# Fitting a minibinder to a methyltransferase surface

The surface covered by this binder centers on a short target helix with exposed leucine and tyrosine side chains. Beside it lie a loop that mixes acidic residues with an isoleucine, and the first few residues of the chain. The target is a methyltransferase type 11 domain-containing protein from Flavobacteriaceae.

Target sequence: MRTELKNKRKINVGSGNLAFNNDWFSCDIEILDITKKTDWYLLLGYYKVSNIFAEHVWEHLDDKDTDIANKNCYRFLKKNGRLRIAVPDGYHPSKDYIDYVKPNGTGLGADDHKILYNYSIMKEKLEKIGFKVKLLEYWDEHGVFHHEDWKDKHGKVMRSKRYDLRNADGSLSYTSLIVDAIK

The starting design was a 67-residue minibinder that laid two helices across this surface.

Starting sequence: MSIKEFAKEIKKILRKILEKFLNEDGDPSSSETKEERLKRLEKVQKLYRELYIPLYFSGKSRRRRYI

Co-folded model of the target and the binder:
Amino acid sequence: MRTELKNKRKINVGSGNLAFNNDWFSCDIEILDITKKTDWYLLLGYYKVSNIFAEHVWEHLDDKDTDIANKNCYRFLKKNGRLRIAVPDGYHPSKDYIDYVKPNGTGLGADDHKILYNYSIMKEKLEKIGFKVKLLEYWDEHGVFHHEDWKDKHGKVMRSKRYDLRNADGSLSYTSLIVDAIK
Amino acid sequence: MSIKEFAKEIKKILRKILEKFLNEDGDPSSSETKEERLKRLEKVQKLYRELYIPLYFSGKSRRRRYI
């Protein structure tokens, strides 16, 4: 265990999966609470990572905790480092989808959701911290879906157009708002 | 006391030590060199990685994952 952080340049936060991957150190809240600056220093010291990846974590943070988490990510990323975030998309056109993911919605864990993001809200919150934001997958306010060929090496989003099994019929039944925030 | 409860107590202690450490950062009244300060941080980190994290994993028997 003593050398694994030396060999890990990337962090997967809030994964619930405690296995170590090749380039990725995966941790849950008991290893790294992203809103607690002390946890970041306990885990990393003054070391900075090239990538932080979070799939369906940010929607559990209220406004205050979101700002703290974004600041901590910015602090612990290298220059030109990348934070990839995926969350439920509040502009998804399906009423069933929205009922599933909204705060206190019917989906598993939705009772703890605090914010239903859209691309505009997410971009604004990240730009406020100093990030340059790239939109990878998102619905807009006109019901149009936008996507680009994002690379798995910066974080493989399972709940996406490409990888979610609910889209196996070629539909967009389950997609996330996916963004990259560059330091 | 359970292993999980013991691990939580260790984490509380390490958080307090780290908070104090961070509050001292850049203190002009300190005679501590940058190298000495880094070594002190590395000791706390070593305890976190080599004591807390292993204890946390050994106490983990009914964890659930939400996807």
């Amino acid at each position: 265990m003593r050398t694994e952080l030396k060999n890990k340049r990337k962090i997967n936060v809030g994964s619930g999966n405690l296995a170590f991957n090749n380039d990725w150190f995966s941790c849950d809240i008991e290893i790294l609470d992203i809103t607690k600056k002390t946890d970041w220093y306990l885990l990393l010291g003054y070391y900075k990572v090239s990538n932080i990846f979070a799939e369906h974590v940010w929607e559990h943070l209220d406004d205050k905790d979101t700002d703290i988490a974004n600041k901590n990510c910015y602090r612990f990323l290298k220059k030109n480092g990348r934070l990839r975030i995926a969350v439920p998309d509040g502009y998804h056109p399906s009423k069933d989808y929205i009922d599933y993911v909204k705060p206190n919605g019917t989906g598993l864990g939705a009772d703890d959701h605090k914010i239903l993001y859209n691309y505009s809200i997410m971009k604004e919150k990240l730009e406020k911290i100093g990030f340059k934001v790239k939109l990878l997958e998102y619905w807009d306010e006109h019901g149009v879906f936008h996507h680009e060929d994002w690379k798995d090496k910066h974080g493989k989003v399972m709940r996406s157009k490409r990888y979610d099994l609910r889209n196996a019929d070629g539909s967009l039944s389950y997609t996330s708002l996916i963004v990259d925030a560059i330091k | 006391m359970s292993i999980k409860e013991f691990a939580k107590e260790i984490k509380k202690i390490l958080r307090k030590i780290l908070e104090k450490f961070l509050n001292e950062d850049g203190d002009p009244s300190s005679s501590e060199t940058k190298e000495e300060r880094l070594k002190r941080l590395e000791k706390v980190q070593k305890l976190y990685r080599e004591l807390y994290i292993p204890l946390y994993f050994s106490g983990k028997s009914r964890r659930r994952r939400y996807i």

All structures and binding effects described here were computed, and none was measured. In each round, a script chose mutations and applied them to the current lead, the best design up to that point.

## Round 1: Y66F

Binder Y66, in the C-terminal loop, had no lasting contact with the target. Removing its hydroxyl left predicted stability about the same, and the starting design remained the current lead. F66 found no steady partner either, which probably explains the indifference.

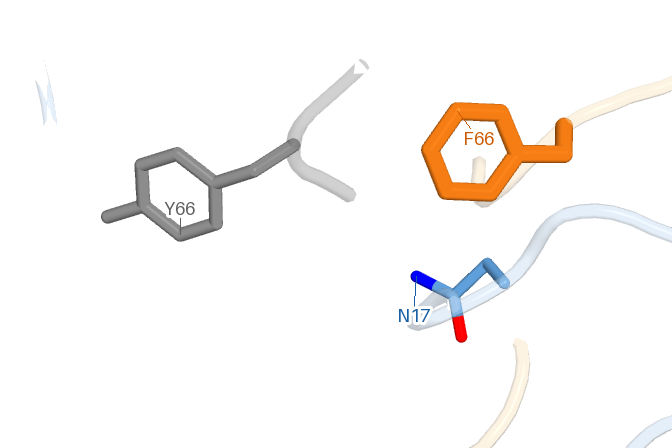
Y66F near target N17, with the old binder overlaid on the new pose, the old side chain gray, the new one orange and the target blue. Throughout, dashed lines are the polar contacts of just the one model drawn; the text follows the consensus of the predictions, so the two can differ.

## Round 2: I67L

The binder's last residue, I67, only grazed target R159. Leucine came out level by the score and was not kept. L67 had no stable contact, suggesting that this end of the chain contributed little.

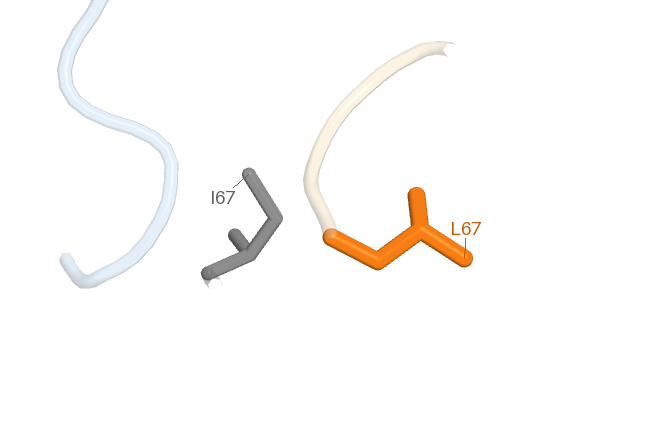
I67L, with the old binder overlaid on the new pose.

## Round 3: E19Q/R49I

In the binder's first helix, E19 rested against target T38, while R49 in the second lay against target L5. The pair of mutations was predicted to stabilize the complex, and this design became the current lead.

Q19 still met T38, and I49 packed against target M1, R2 and L5. Binder Q45 gained hydrogen bonds to the backbone of target L42 and L43, and binder K11 moved its salt bridge from target D39 to E30. Isoleucine plausibly suits the nonpolar M1 and L5 and avoids placing a positive charge beside R2. Neither mutation was tried alone, however, so the credit belongs to the pair.

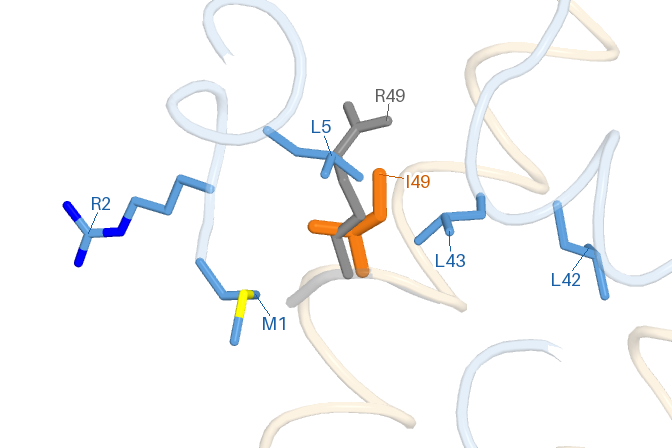
R49I among target M1, R2, L5, L42 and L43.

## Round 4: L18M

Binder L18 sat in the first helix against target T38, Y41 and L42. Methionine was superior by the score and joined E19Q/R49I in the current lead.

M18 touched the same residues, so the contacts alone do not explain the gain. One possibility is that its flexible, unbranched side chain fitted this patch more comfortably while staying hydrophobic.

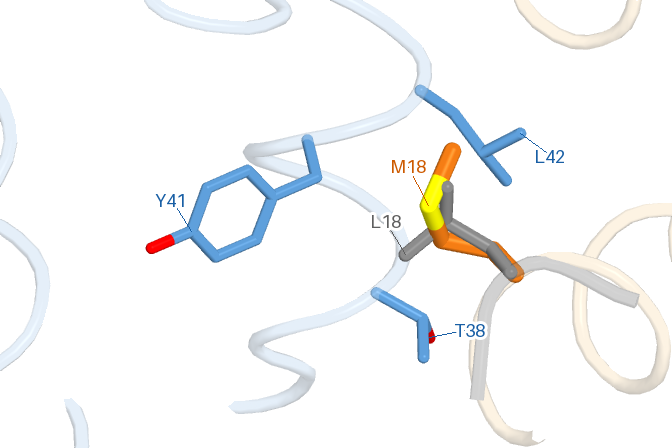
L18M beside target T38, Y41 and L42.

## Round 5: Q45N/G59A

In the binder's second helix, Q45 hydrogen-bonded to the backbone of target L42 and L43 and leaned on L42 and G45. Binder G59 had no regular partner. Predicted stability hardly moved, and the current lead stayed.

The shorter N45 lost the packing against L42 but kept the backbone bonds, so either amide seems able to do that job. A59 remained off the target.

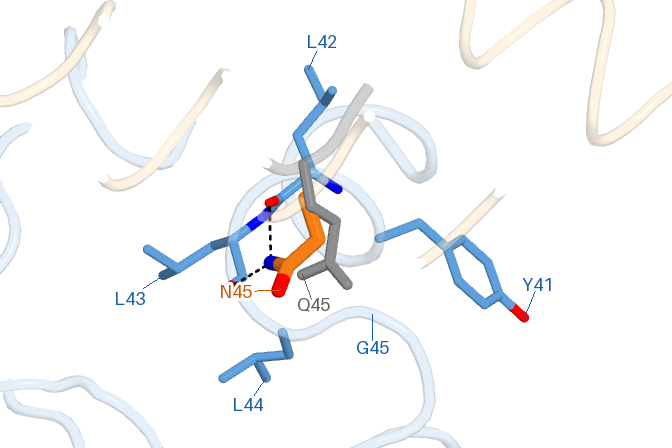
Q45N alongside target Y41 through G45.

## Round 6: L14F/L22P

Both leucines belonged to the binder's first helix, where L14 touched target L42 and L22 covered target K37, T38 and Y41. The mutations were predicted to destabilize the complex severely and were discarded.

The binder shifted on the target. F14 reached Y41 and L42, but P22 made no lasting contact, and binder M18 and Q19 lost their packing against L42 and T38, respectively. Proline lacks the backbone NH that a helix uses for hydrogen bonding, making it a natural suspect. The bulkier phenylalanine could also have displaced the helix, and this round cannot separate the two.

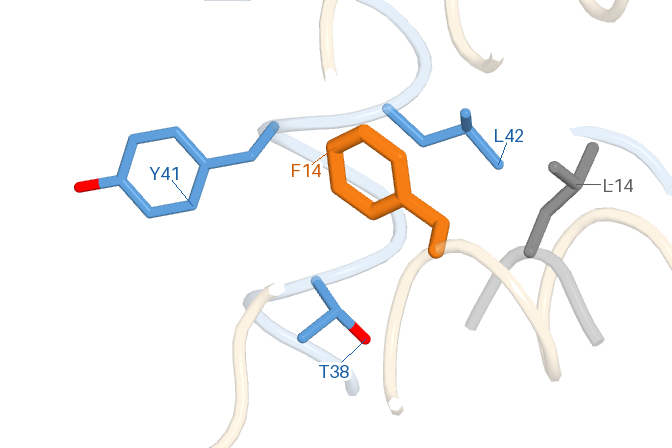
L14F with target T38, Y41 and L42.

## Round 7: Y52W/R62E

Binder Y52, in the second helix, hydrogen-bonded to the backbone of target E30, while R62 in the binder's loop had no steady contact. The variant roughly tied with the current lead by the score and was set aside.

W52 only brushed E30, and E62 stayed unengaged. Binder K11 gained a hydrogen bond to the backbone of target I31 and traded its E30 salt bridge for one with D39, perhaps offsetting the loss.

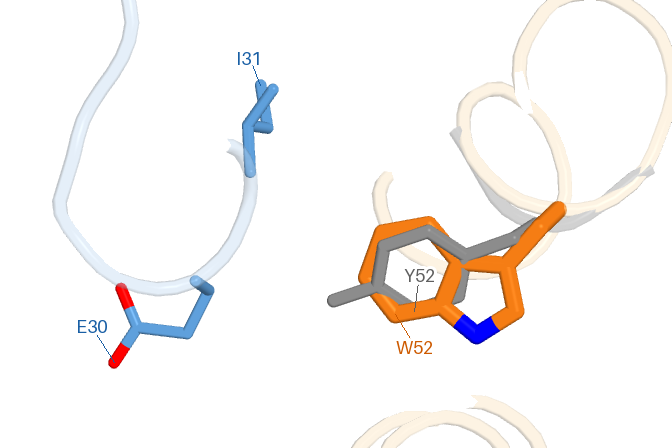
Y52W next to target E30 and I31.

## Round 8: I53L

Binder I53, in the second helix, packed against I31 in the target's acidic loop. Leucine had no clear effect on predicted stability and was not adopted. L53 kept that contact and binder F57 also reached I31, so the exact branching at position 53 appeared unimportant.

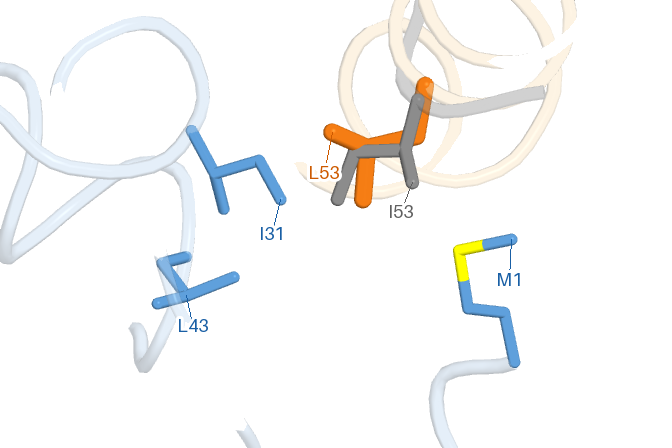
I53L near target M1, I31 and L43.

## Round 9: Y52W

This round changed only binder Y52, the partner of the target's E30 backbone. The result was neither superior nor inferior by the score, leaving the current lead in place.

W52 lightly touched target E30 and I31 without the hydrogen bond, and binder K11 again turned to target D39 and the I31 backbone. The tyrosine's bond looked dispensable, at least when K11 could rearrange.

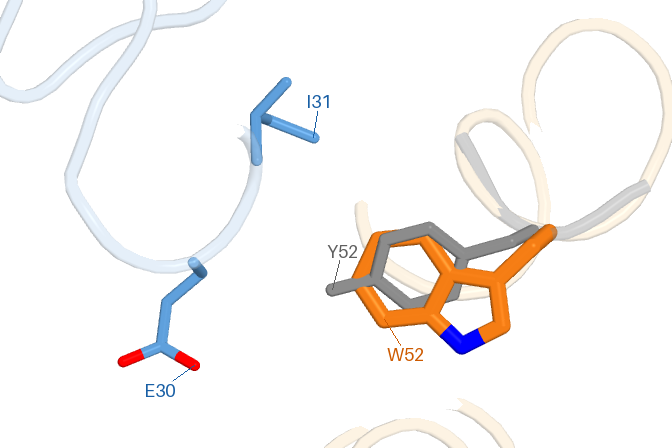
Y52W with target E30 and I31.

## Round 10: L38Y

Binder L38, early in the second helix, lay against target Y46. With tyrosine, the complex was predicted to be about as stable, and leucine was retained. Y38 also packed against Y46, where an aromatic ring apparently offered nothing beyond what leucine supplied.

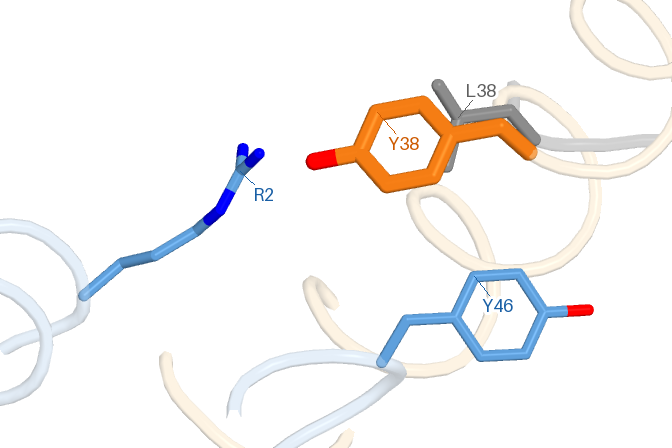
L38Y near target R2 and Y46.

## Round 11: Y52W/I53L

These binder neighbors both faced the acidic loop, Y52 bonding to the backbone of target E30 and I53 touching target I31. Changing them together made little difference to the score, and neither was carried forward.

W52 and L53 both packed against I31, while binder K11 switched its salt bridge to target D39. Nonpolar contact may have roughly compensated for the missing hydrogen bond.

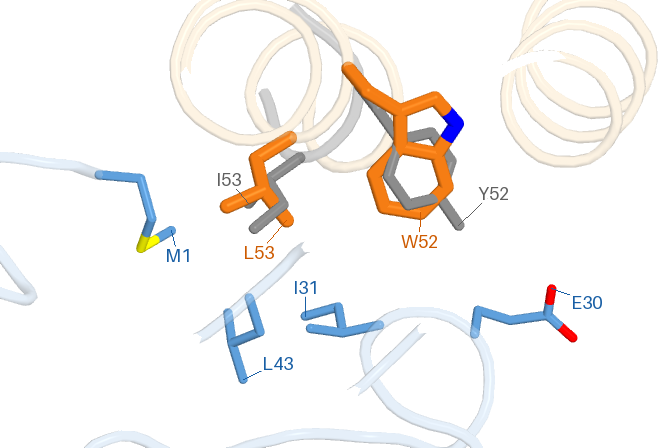
Y52W/I53L among target M1, E30, I31 and L43.

## Round 12: E50L

Binder E50 sat in the second helix without a consistent target contact. Leucine was predicted to be neutral for the complex, so the current lead stood. L50 also failed to engage the target, leaving its hydrophobic surface with seemingly nothing to cover.

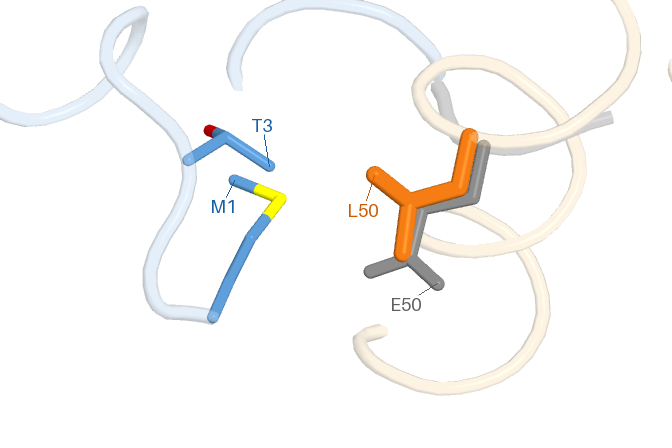
E50L with target M1 and T3.

## Round 13: L41V/Y56K

In the second helix, binder L41 packed against target G45 and Y46. Binder Y56 hydrogen-bonded to target D28 and lay across D28, E30 and I31. The double mutant was inferior by the score and was dropped.

V41 kept only Y46, and K56 touched only E30, forming no salt bridge despite its acidic surroundings. Binder Q45 also lost its hold on target L42. Valine's shorter reach and lower helix propensity may have mattered, as may the change at position 56, but neither was isolated here.

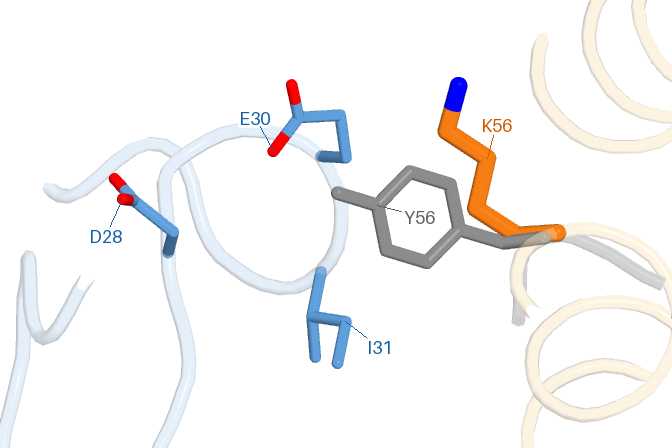
Y56K beside target D28, E30 and I31.

## Round 14: E50Y

Binder E50, which had no steady partner, was now replaced with tyrosine. The design scored on a par with the current lead and was not kept. Y50 just reached target T3 and binder K46 picked up target M1, contacts that were probably too peripheral to matter.

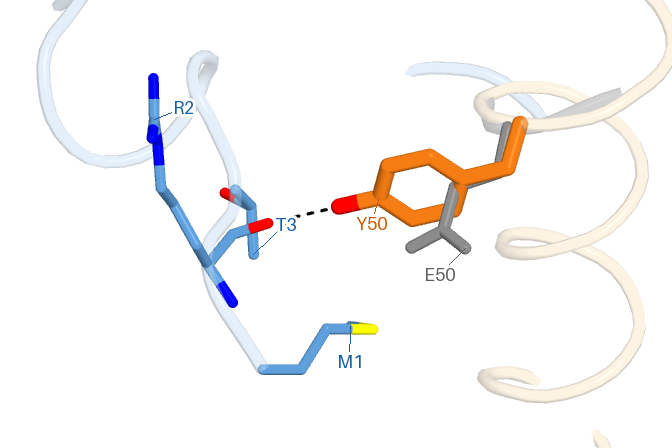
E50Y near target M1, R2 and T3.

## Round 15: Y56S

Serine replaced binder Y56, which had spanned target D28, E30 and I31 and hydrogen-bonded to D28. Predicted stability was essentially unchanged, and the current lead kept its tyrosine.

S56 merely skimmed I31, while binder K11 bonded to the backbone of target I29 and moved its salt bridge to D39. Losing the ring was therefore unlikely to explain round 13 by itself. That points toward V41, the introduced lysine, or the combination.

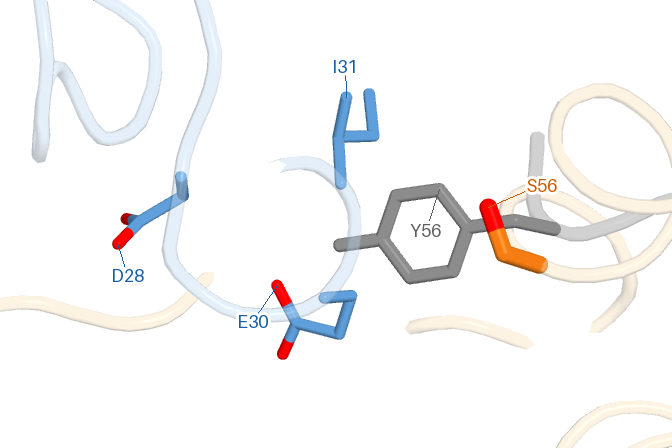
Y56S with target D28, E30 and I31.

## Round 16: R37K

Binder R37, in the second helix, made glancing contact with target Y46. Lysine was comparable by the score and was passed over. K37 had no persistent contact, as might be expected at the rim of an interface. A new hydrogen bond from binder D25 to Y46 brought no evident benefit.

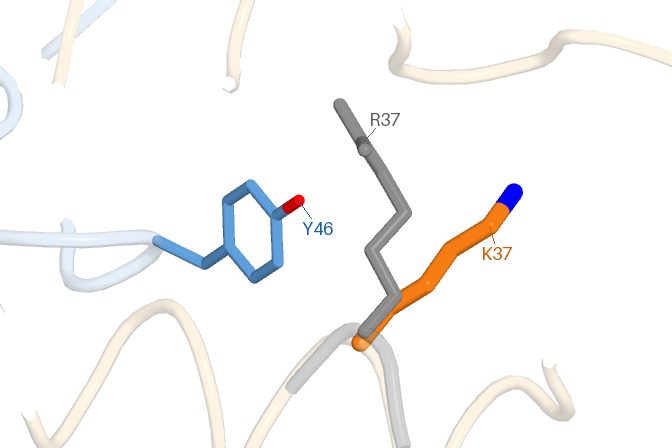
R37K near target Y46.

## Round 17: Q45N/Y52W

Both binder residues bonded to target backbone, Q45 at L42 and L43, and Y52 at E30. The pair was predicted neither to stabilize nor to destabilize the complex, and the current lead held.

N45 preserved its hydrogen bonds, W52 rested on target I31, and binder K11 again paired with target D39. Mutations tolerated in earlier rounds seemed to gain nothing from being combined.

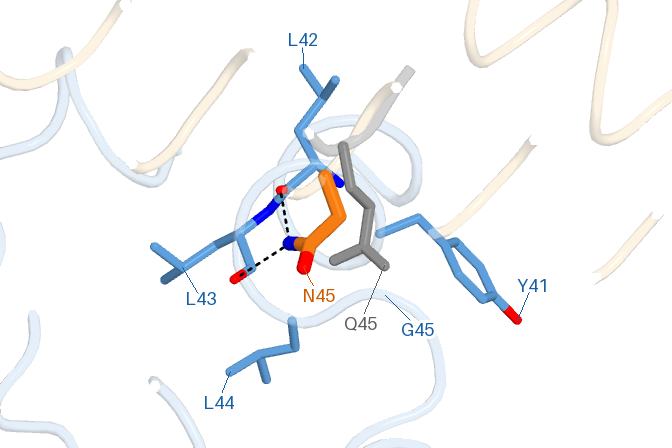
Q45N beside target Y41 through G45.

## Round 18: E42L

Binder E42, in the second helix, had no sustained contact with the target. Leucine left the score about where it was and was not adopted. The new side chain grazed target R2, while binder Q45 lost its contacts with target L42 and G45. The contacts do not show why that loss was tolerated.

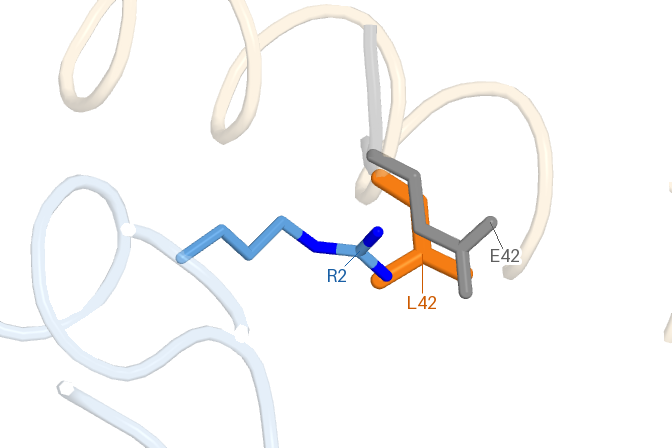
E42L near target R2.

## The best design

The best design overall came from round 4 and carried L18M/E19Q/R49I. It was far superior to the start by the score, and its interface was predicted with confidence.

Final sequence: MSIKEFAKEIKKILRKIMQKFLNEDGDPSSSETKEERLKRLEKVQKLYIELYIPLYFSGKSRRRRYI

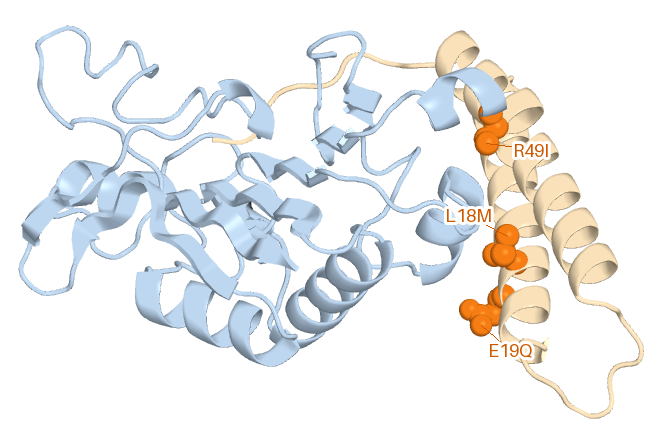
The final complex, with the target pale blue, the binder pale orange and the side chains of L18M/E19Q/R49I as orange spheres.

## What this target wants from a binder

The predictions favor an intact first helix that presents hydrophobic side chains to target T38, Y41 and L42. Binder L14, M18 and L22 filled this role, and methionine at 18 was the only mutation predicted to stabilize the complex on its own. The second helix extended the cover, with binder L38 and L41 on target Y46 and binder Y48 on target L42 and L43. A nonpolar isoleucine at binder position 49, facing the target's N-terminus, was favored together with a neutral glutamine at 19.

Around that core, the modelled interface used positive binder residues, K11 and R15, against target E30 and D39. An amide at binder position 45, either glutamine or asparagine, bonded to the target backbone. K11, R15 and Y48 were never mutated, so their importance is inferred from contacts alone. The binder positions facing the acidic loop were more forgiving, accepting tryptophan at 52, leucine at 53 and even serine at 56.

The predictions argue most strongly against combining extra bulk at binder position 14 with proline at 22, and also against pairing valine at 41 with lysine at 56. They offer no reward for the conservative changes tried in the binder's tail, or for hydrophobic residues at its positions 42 and 50, which scarcely reached the target.